# Designing a minibinder against the type I restriction enzyme R protein N terminus (HSDR_N)

Target, HSDR_N from Flavobacteriaceae: MLITMIETDKLENTEIILKSISYLESRGFTNIKADATDCEIPKSYIRKSTGAKITPDIVAMKNGRKYFFEISLKSDKPKLLKSKWLFLDTLSRMNSNRFRIITTKGHFKFTADMLDDINLSNKTPIKI

Starting binder: SQEERDKEFYQMALTFYSLFDKEKEEQAKEAYKTGDKKKLYELVEIILESMIKYLKEFNVKLFQ

Folding the sequences together gives this model.
């Protein structure tokens, strides 16, 4: 429940999810999936041994390429977020997808620290 | 170019090992710093095997 509630709390920030979708549409992304009204919910990945569930915040297509987007907001469970981001980054590298981070004012330092901790500092977050 | 490929391999090694194998993370840093391409490519091959094993815990479809 706490792990699910932490992921739900991140997704309960409906305003930033909708703002992110609008931004992505303006940048030419199509077929956008997200946990938002009138969107198809993205596919979840389930770890067989534990039942742990990973659902990307947003999945979209651009120029025939699949993108995973994660919205980065301050969290008191950064290790769980790092594991989710590592999974999505690993999956995207193996399948030639793309993985990007979306964040907003008030969360830039948290986002930079998270990326640095998993050696992804060269990924520039999308700032909305 | 070969430099861009080597940098991508290095970044992949750092990303994956940062949470799973600190010893191999340090080995990748040393190999990249000293230009030891043989060691770097050996670490990348190991990481590809490890990435596949990791992803198979989630029953994902690969190489589509």

Every structure and outcome here is a computed prediction, and none has been tested in the laboratory.

## Round 1

What does L40F, in the binder's third helix, do to the starting design?

It is predicted to stabilize the complex greatly and becomes the baseline, the design that further mutations build on. Neither side chain has a lasting target contact, but binder F16 now rests against target T90, so the effect may be indirect.

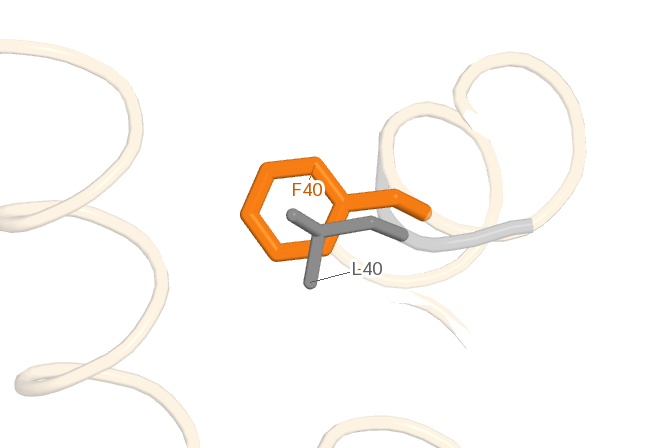
L40F, with the old side chain gray and the new one orange; target residues, blue in other close-ups, are too distant to appear. Throughout, dashed lines are the polar contacts of just the one model drawn; the description keeps to bonds found in a majority of the models.

## Round 2

How does the binder fare with L48Y and F58V together?

The predicted loss is large, and the baseline stays. L48 only grazes target M94, whereas F58, in the binder's tail, nestles against target Y45, I46, R47, I54 and F87. The variant cannot be placed reliably. Valine may be too small for that site, though L48Y could also contribute.

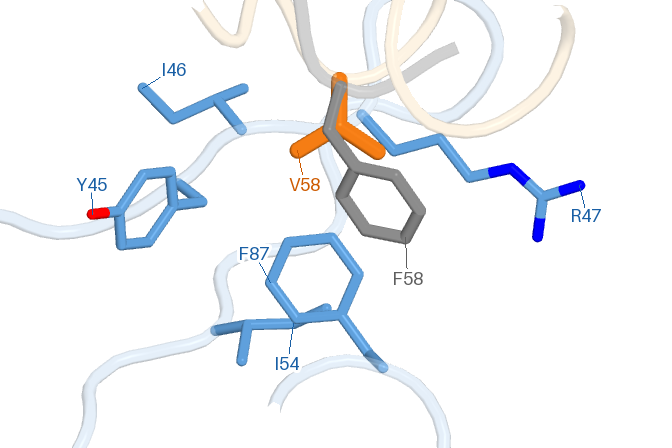
F58V with target Y45, I46, R47, I54 and F87.

## Round 3

What happens with T15F and S18F in the first helix?

The pair is predicted to be very harmful and is dropped. Binder T15 hydrogen-bonds to the backbone of target I118 and N119; phenylalanine, lacking a hydroxyl, only packs against L86, I118 and L120. Binder positions 18 and 19 also lose their packing against target I118. Either mutation could be responsible.

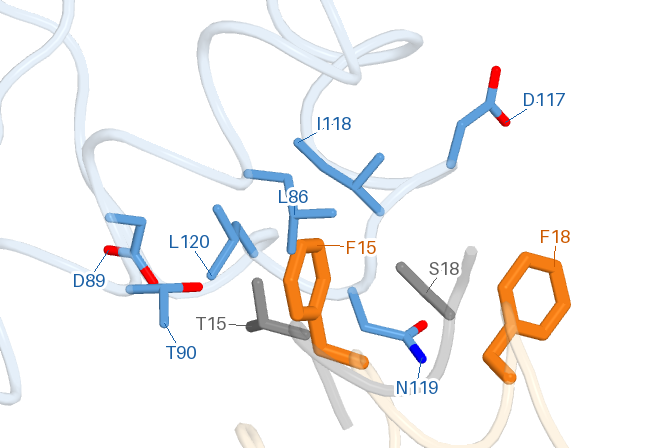
T15F and S18F with target L86, D117, I118, N119 and L120.

## Round 4

What is the effect of Q11Y, earlier in that helix?

It is predicted to destabilize the complex, so Q11 stays. Glutamine brushes target R93, N119 and N122, while tyrosine brushes only N122. Such faint contacts do not clearly explain the loss.

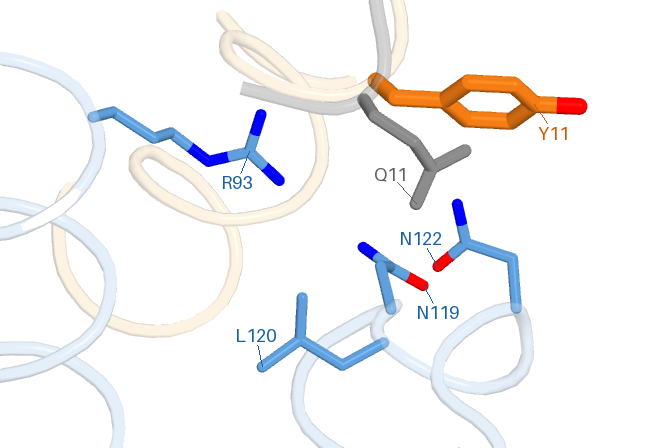
Q11Y with target R93, N119, L120 and N122.

## Round 5

How do S18Y and E57W compare with the baseline?

They bring a large predicted loss and are discarded. Binder Y18 extends serine's contact with target I118 to D117 and N119. At the end of the third helix, W57 still lies against target R47 but cannot form glutamate's salt bridge. Losing that polar pairing may matter, as may bulk at position 18; neither is isolated.

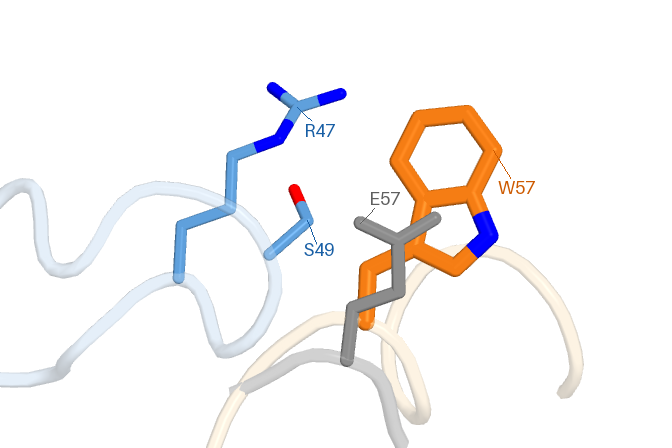
E57W with target R47 and S49.

## Round 6

What does F58E do on its own?

It is predicted to destabilize the complex severely, so F58 remains. The ring's packing against target Y45, I46, R47, I54 and F87 gives way to an uncertain binding arrangement. This largely nonpolar patch probably suits a carboxylate poorly, even with R47 nearby.

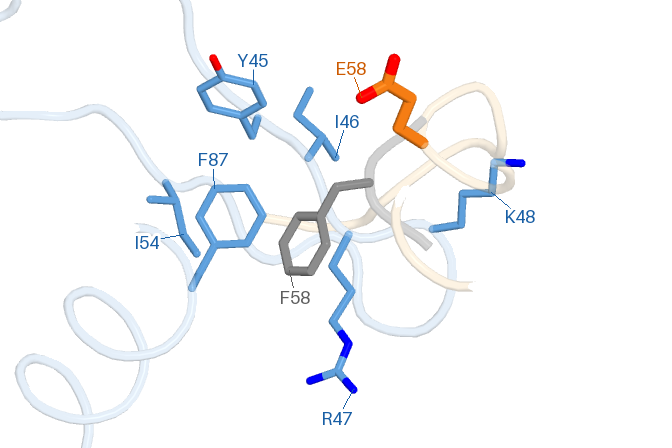
F58E, overlaid on the earlier design's pose, with target Y45, I46, R47, I54 and F87.

## Round 7

What follows from L19V and F20K in the first helix?

Together they are predicted to be harmless, but they are not adopted. Binder V19 keeps leucine's contacts with target L86 and I118 and loses K82. K20 touches target L86 as phenylalanine does, though its charge approaches the similarly positive R47. Lysine's long carbon chain may partly stand in for the ring.

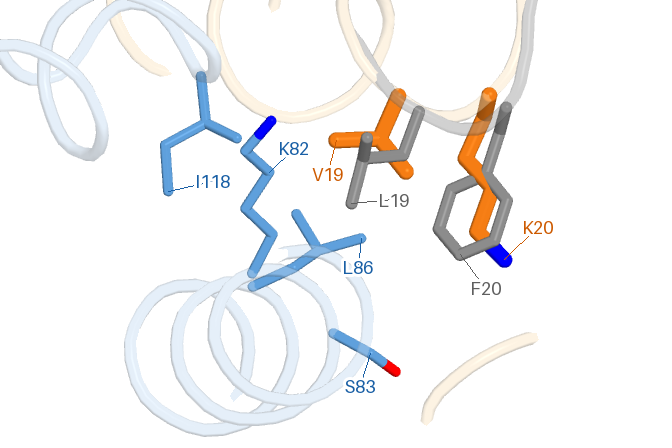
L19V and F20K with target K82, S83, L86 and I118.

## Round 8

How does F63Q, near the binder's C terminus, turn out?

Little change is predicted, and the baseline stands. Both residues lie against target N95 and hydrogen-bond to it through their backbone, an interaction that needs no aromatic ring.

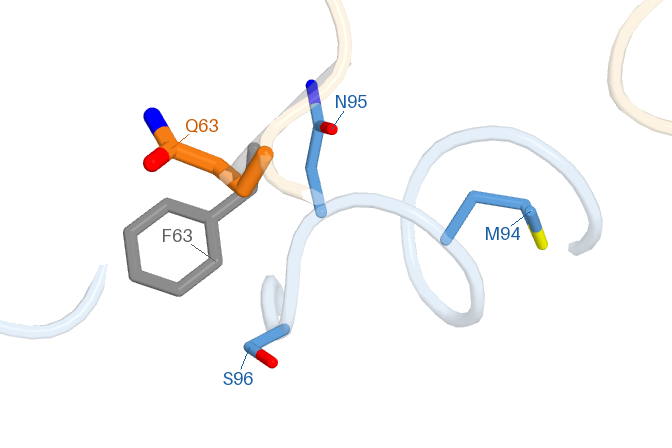
F63Q with target M94, N95 and S96.

## Round 9

What comes of T15S?

A loss is predicted, so threonine stays. Serine keeps the contact with target L120 and the hydrogen bond to the N119 backbone, but loses the bond to I118. Binder Y54 also parts from target T90. Threonine's methyl group may help seat this part of the helix.

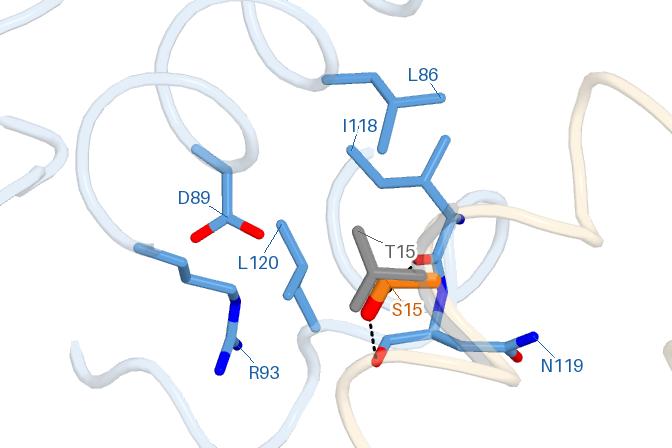
T15S with target residues including I118, N119 and L120.

## Round 10

How does the complex respond to L55E in the third helix?

The mutation is predicted to be very harmful and is rejected. Binder L55 sits among target F87, T90, L91 and M94; with glutamate, no dependable placement emerges. Burying a charge against this mostly hydrophobic helix face is the likely cost.

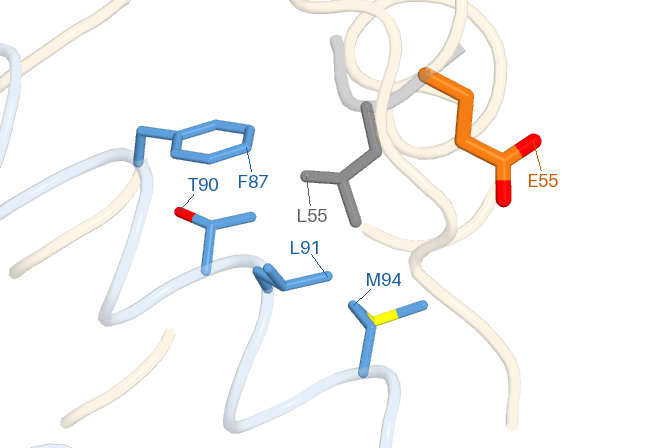
L55E, overlaid on the earlier design's pose, with target F87, T90, L91 and M94.

## Round 11

What does F16Y change in the first helix?

It is predicted to destabilize the complex and is not kept. Binder F16 leans on target T90, but tyrosine holds no steady contact, and binder S18 and L19 lose target I118 and K82, respectively. The added hydroxyl may shift the helix.

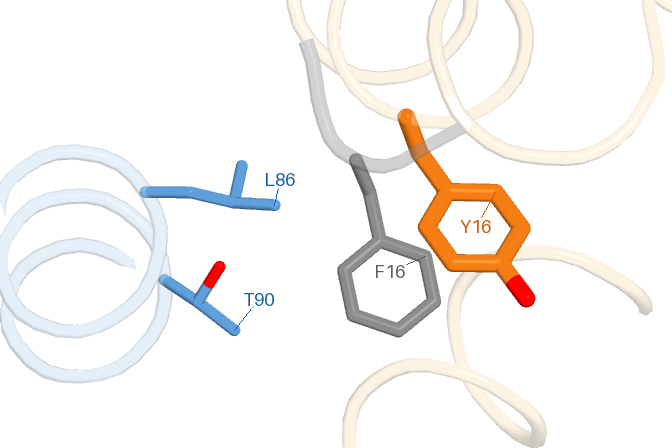
F16Y with target L86 and T90.

## Round 12

What do I47V and E57Q, both in the third helix, do together?

They give a predicted gain and enter the baseline. Binder position 47 has no lasting target contact either way. Q57 trades the salt bridge with target R47 for a hydrogen bond and keeps the backbone pairing with K48. Binder M51 gains target R93 and binder N59 gains target I46, while F58 loses target Y45. Neither mutation can be credited alone.

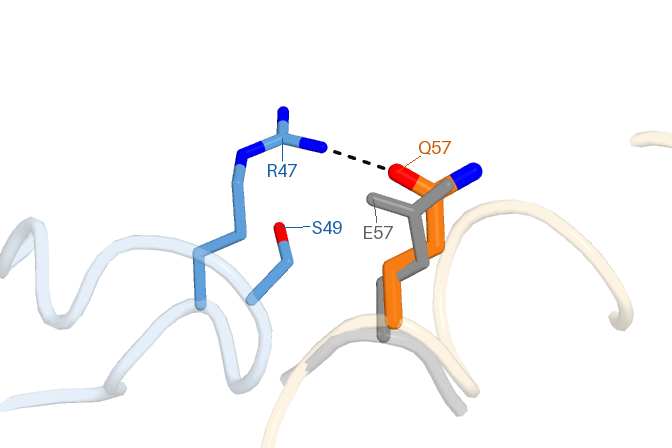
E57Q with target R47 and S49.

## Round 13

Where does Y54F, in the same helix, leave the design?

It is predicted to be harmful, so tyrosine remains. Binder Y54 contacts target F87 and T90, while phenylalanine retains only F87. The hydroxyl may help position the ring.

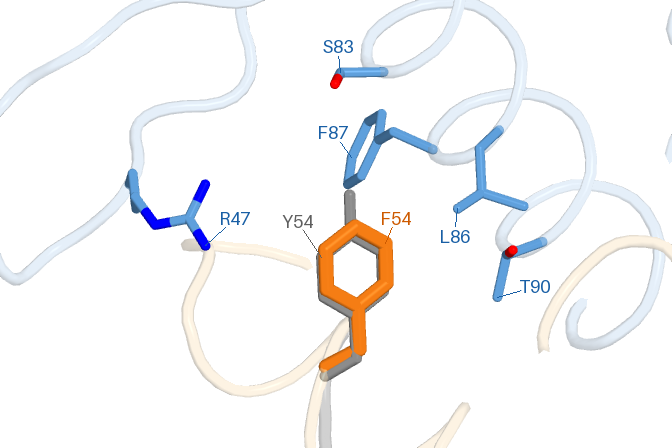
Y54F with target R47, S83, L86, F87 and T90.

## Round 14

What about L55D?

A large loss is predicted, and L55 stays. Leucine's contacts with target F87, T90, L91 and M94 give way to a poorly defined complex. Both acidic replacements fare badly, suggesting that this site needs a nonpolar partner.

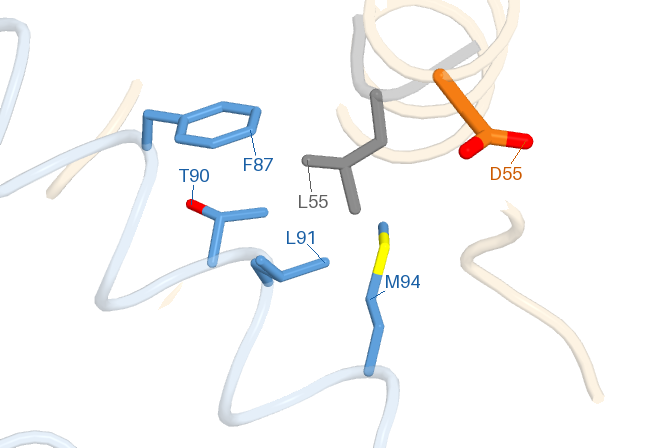
L55D with target F87, T90, L91 and M94.

## Round 15

How does Q57D compare with the baseline?

It is predicted to be neutral, and Q57 is retained. Aspartate replaces the hydrogen bond to target R47 with a salt bridge, keeps the K48 backbone pairing and adds hydrogen bonds to S49. The cost of stripping water from these groups may offset the new bonds.

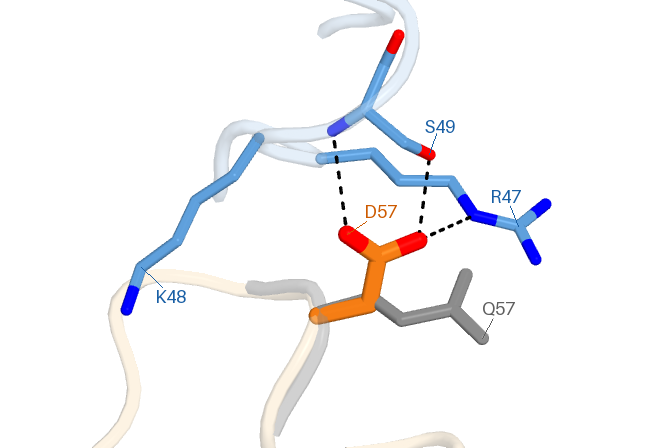
Q57D with target R47, K48 and S49.

## Round 16

What results from E25N in the second helix?

The result is a predicted loss, leaving the baseline unchanged. Binder E25 hydrogen-bonds to target N119, which asparagine merely skims, probably because it is shorter. Binder T15 also loses its bond to target I118, and L19 its contact with target K82.

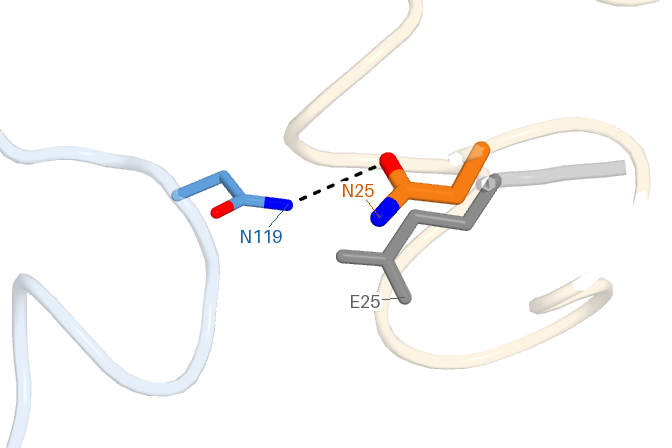
E25N with target N119.

## Round 17

What is the effect of L62A in the tail?

It is predicted to be harmless but is not carried forward. Leucine lightly touches target L91 and N95, and alanine only N95. Backbone hydrogen bonds from binder K61 and F63 to target N95 disappear, suggesting that they contribute little.

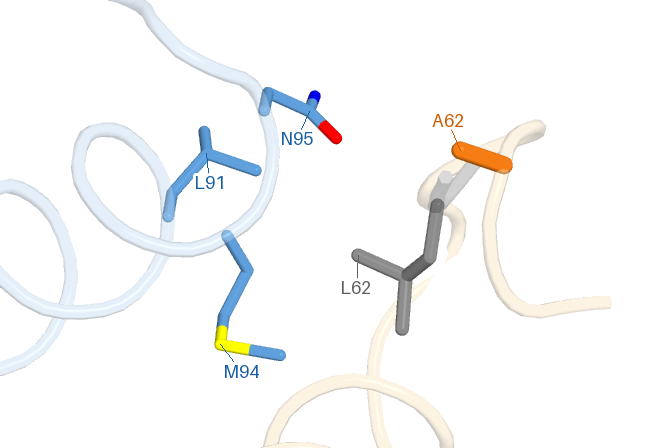
L62A with target L91, M94 and N95.

## Round 18

How does A13I in the first helix fare?

It is predicted to be helpful and joins the baseline. Neither residue steadily contacts the target, and binder T15 even loses its bond to target I118, so the contacts do not explain the gain. Better packing within the binder is one possibility.

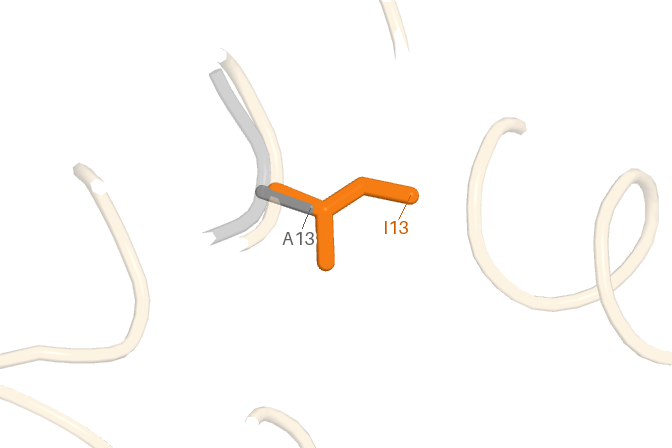
A13I, with no target residue near enough to draw.

## What this target wants from a binder

The best design carries A13I, L40F, I47V and E57Q, with a confidently modelled interface and a large predicted gain over the start.

Final binder: SQEERDKEFYQMILTFYSLFDKEKEEQAKEAYKTGDKKKFYELVEIVLESMIKYLKQFNVKLFQ

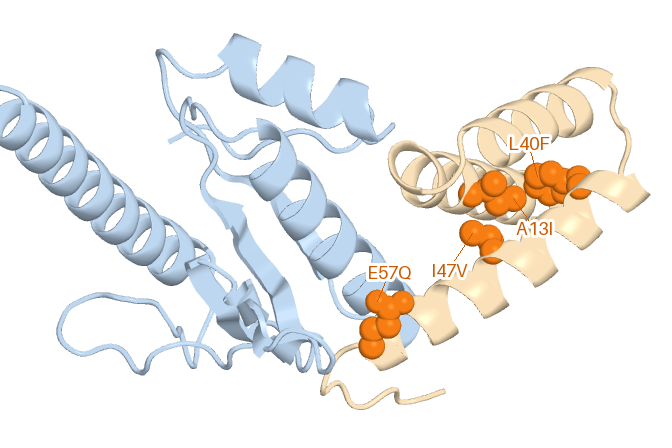
The final complex, with the target pale blue, the binder pale orange and side chains that differ from the start as orange spheres.

The predictions favor hydrophobic anchors: binder L55 against target F87, T90, L91 and M94, and binder F58 against target I46, R47, I54 and F87. Beside target T90, they prefer phenylalanine at binder position 16 and tyrosine at 54.

Around target N119, they favor the hydrogen bonds of binder T15 and E25 over those trimmed to serine or asparagine. Opposite target R47, polar glutamine or aspartate serves about equally at binder position 57, so a salt bridge appears optional.

Binder positions 19, 20, 62 and 63 tolerate the mutations tried, and larger hydrophobic residues at 13 and 40 are predicted to help without steady target contact. The predictions argue most strongly against acidic residues at 55 or 58. Aromatic residues at 18 also deserve caution, although they appear only alongside other mutations.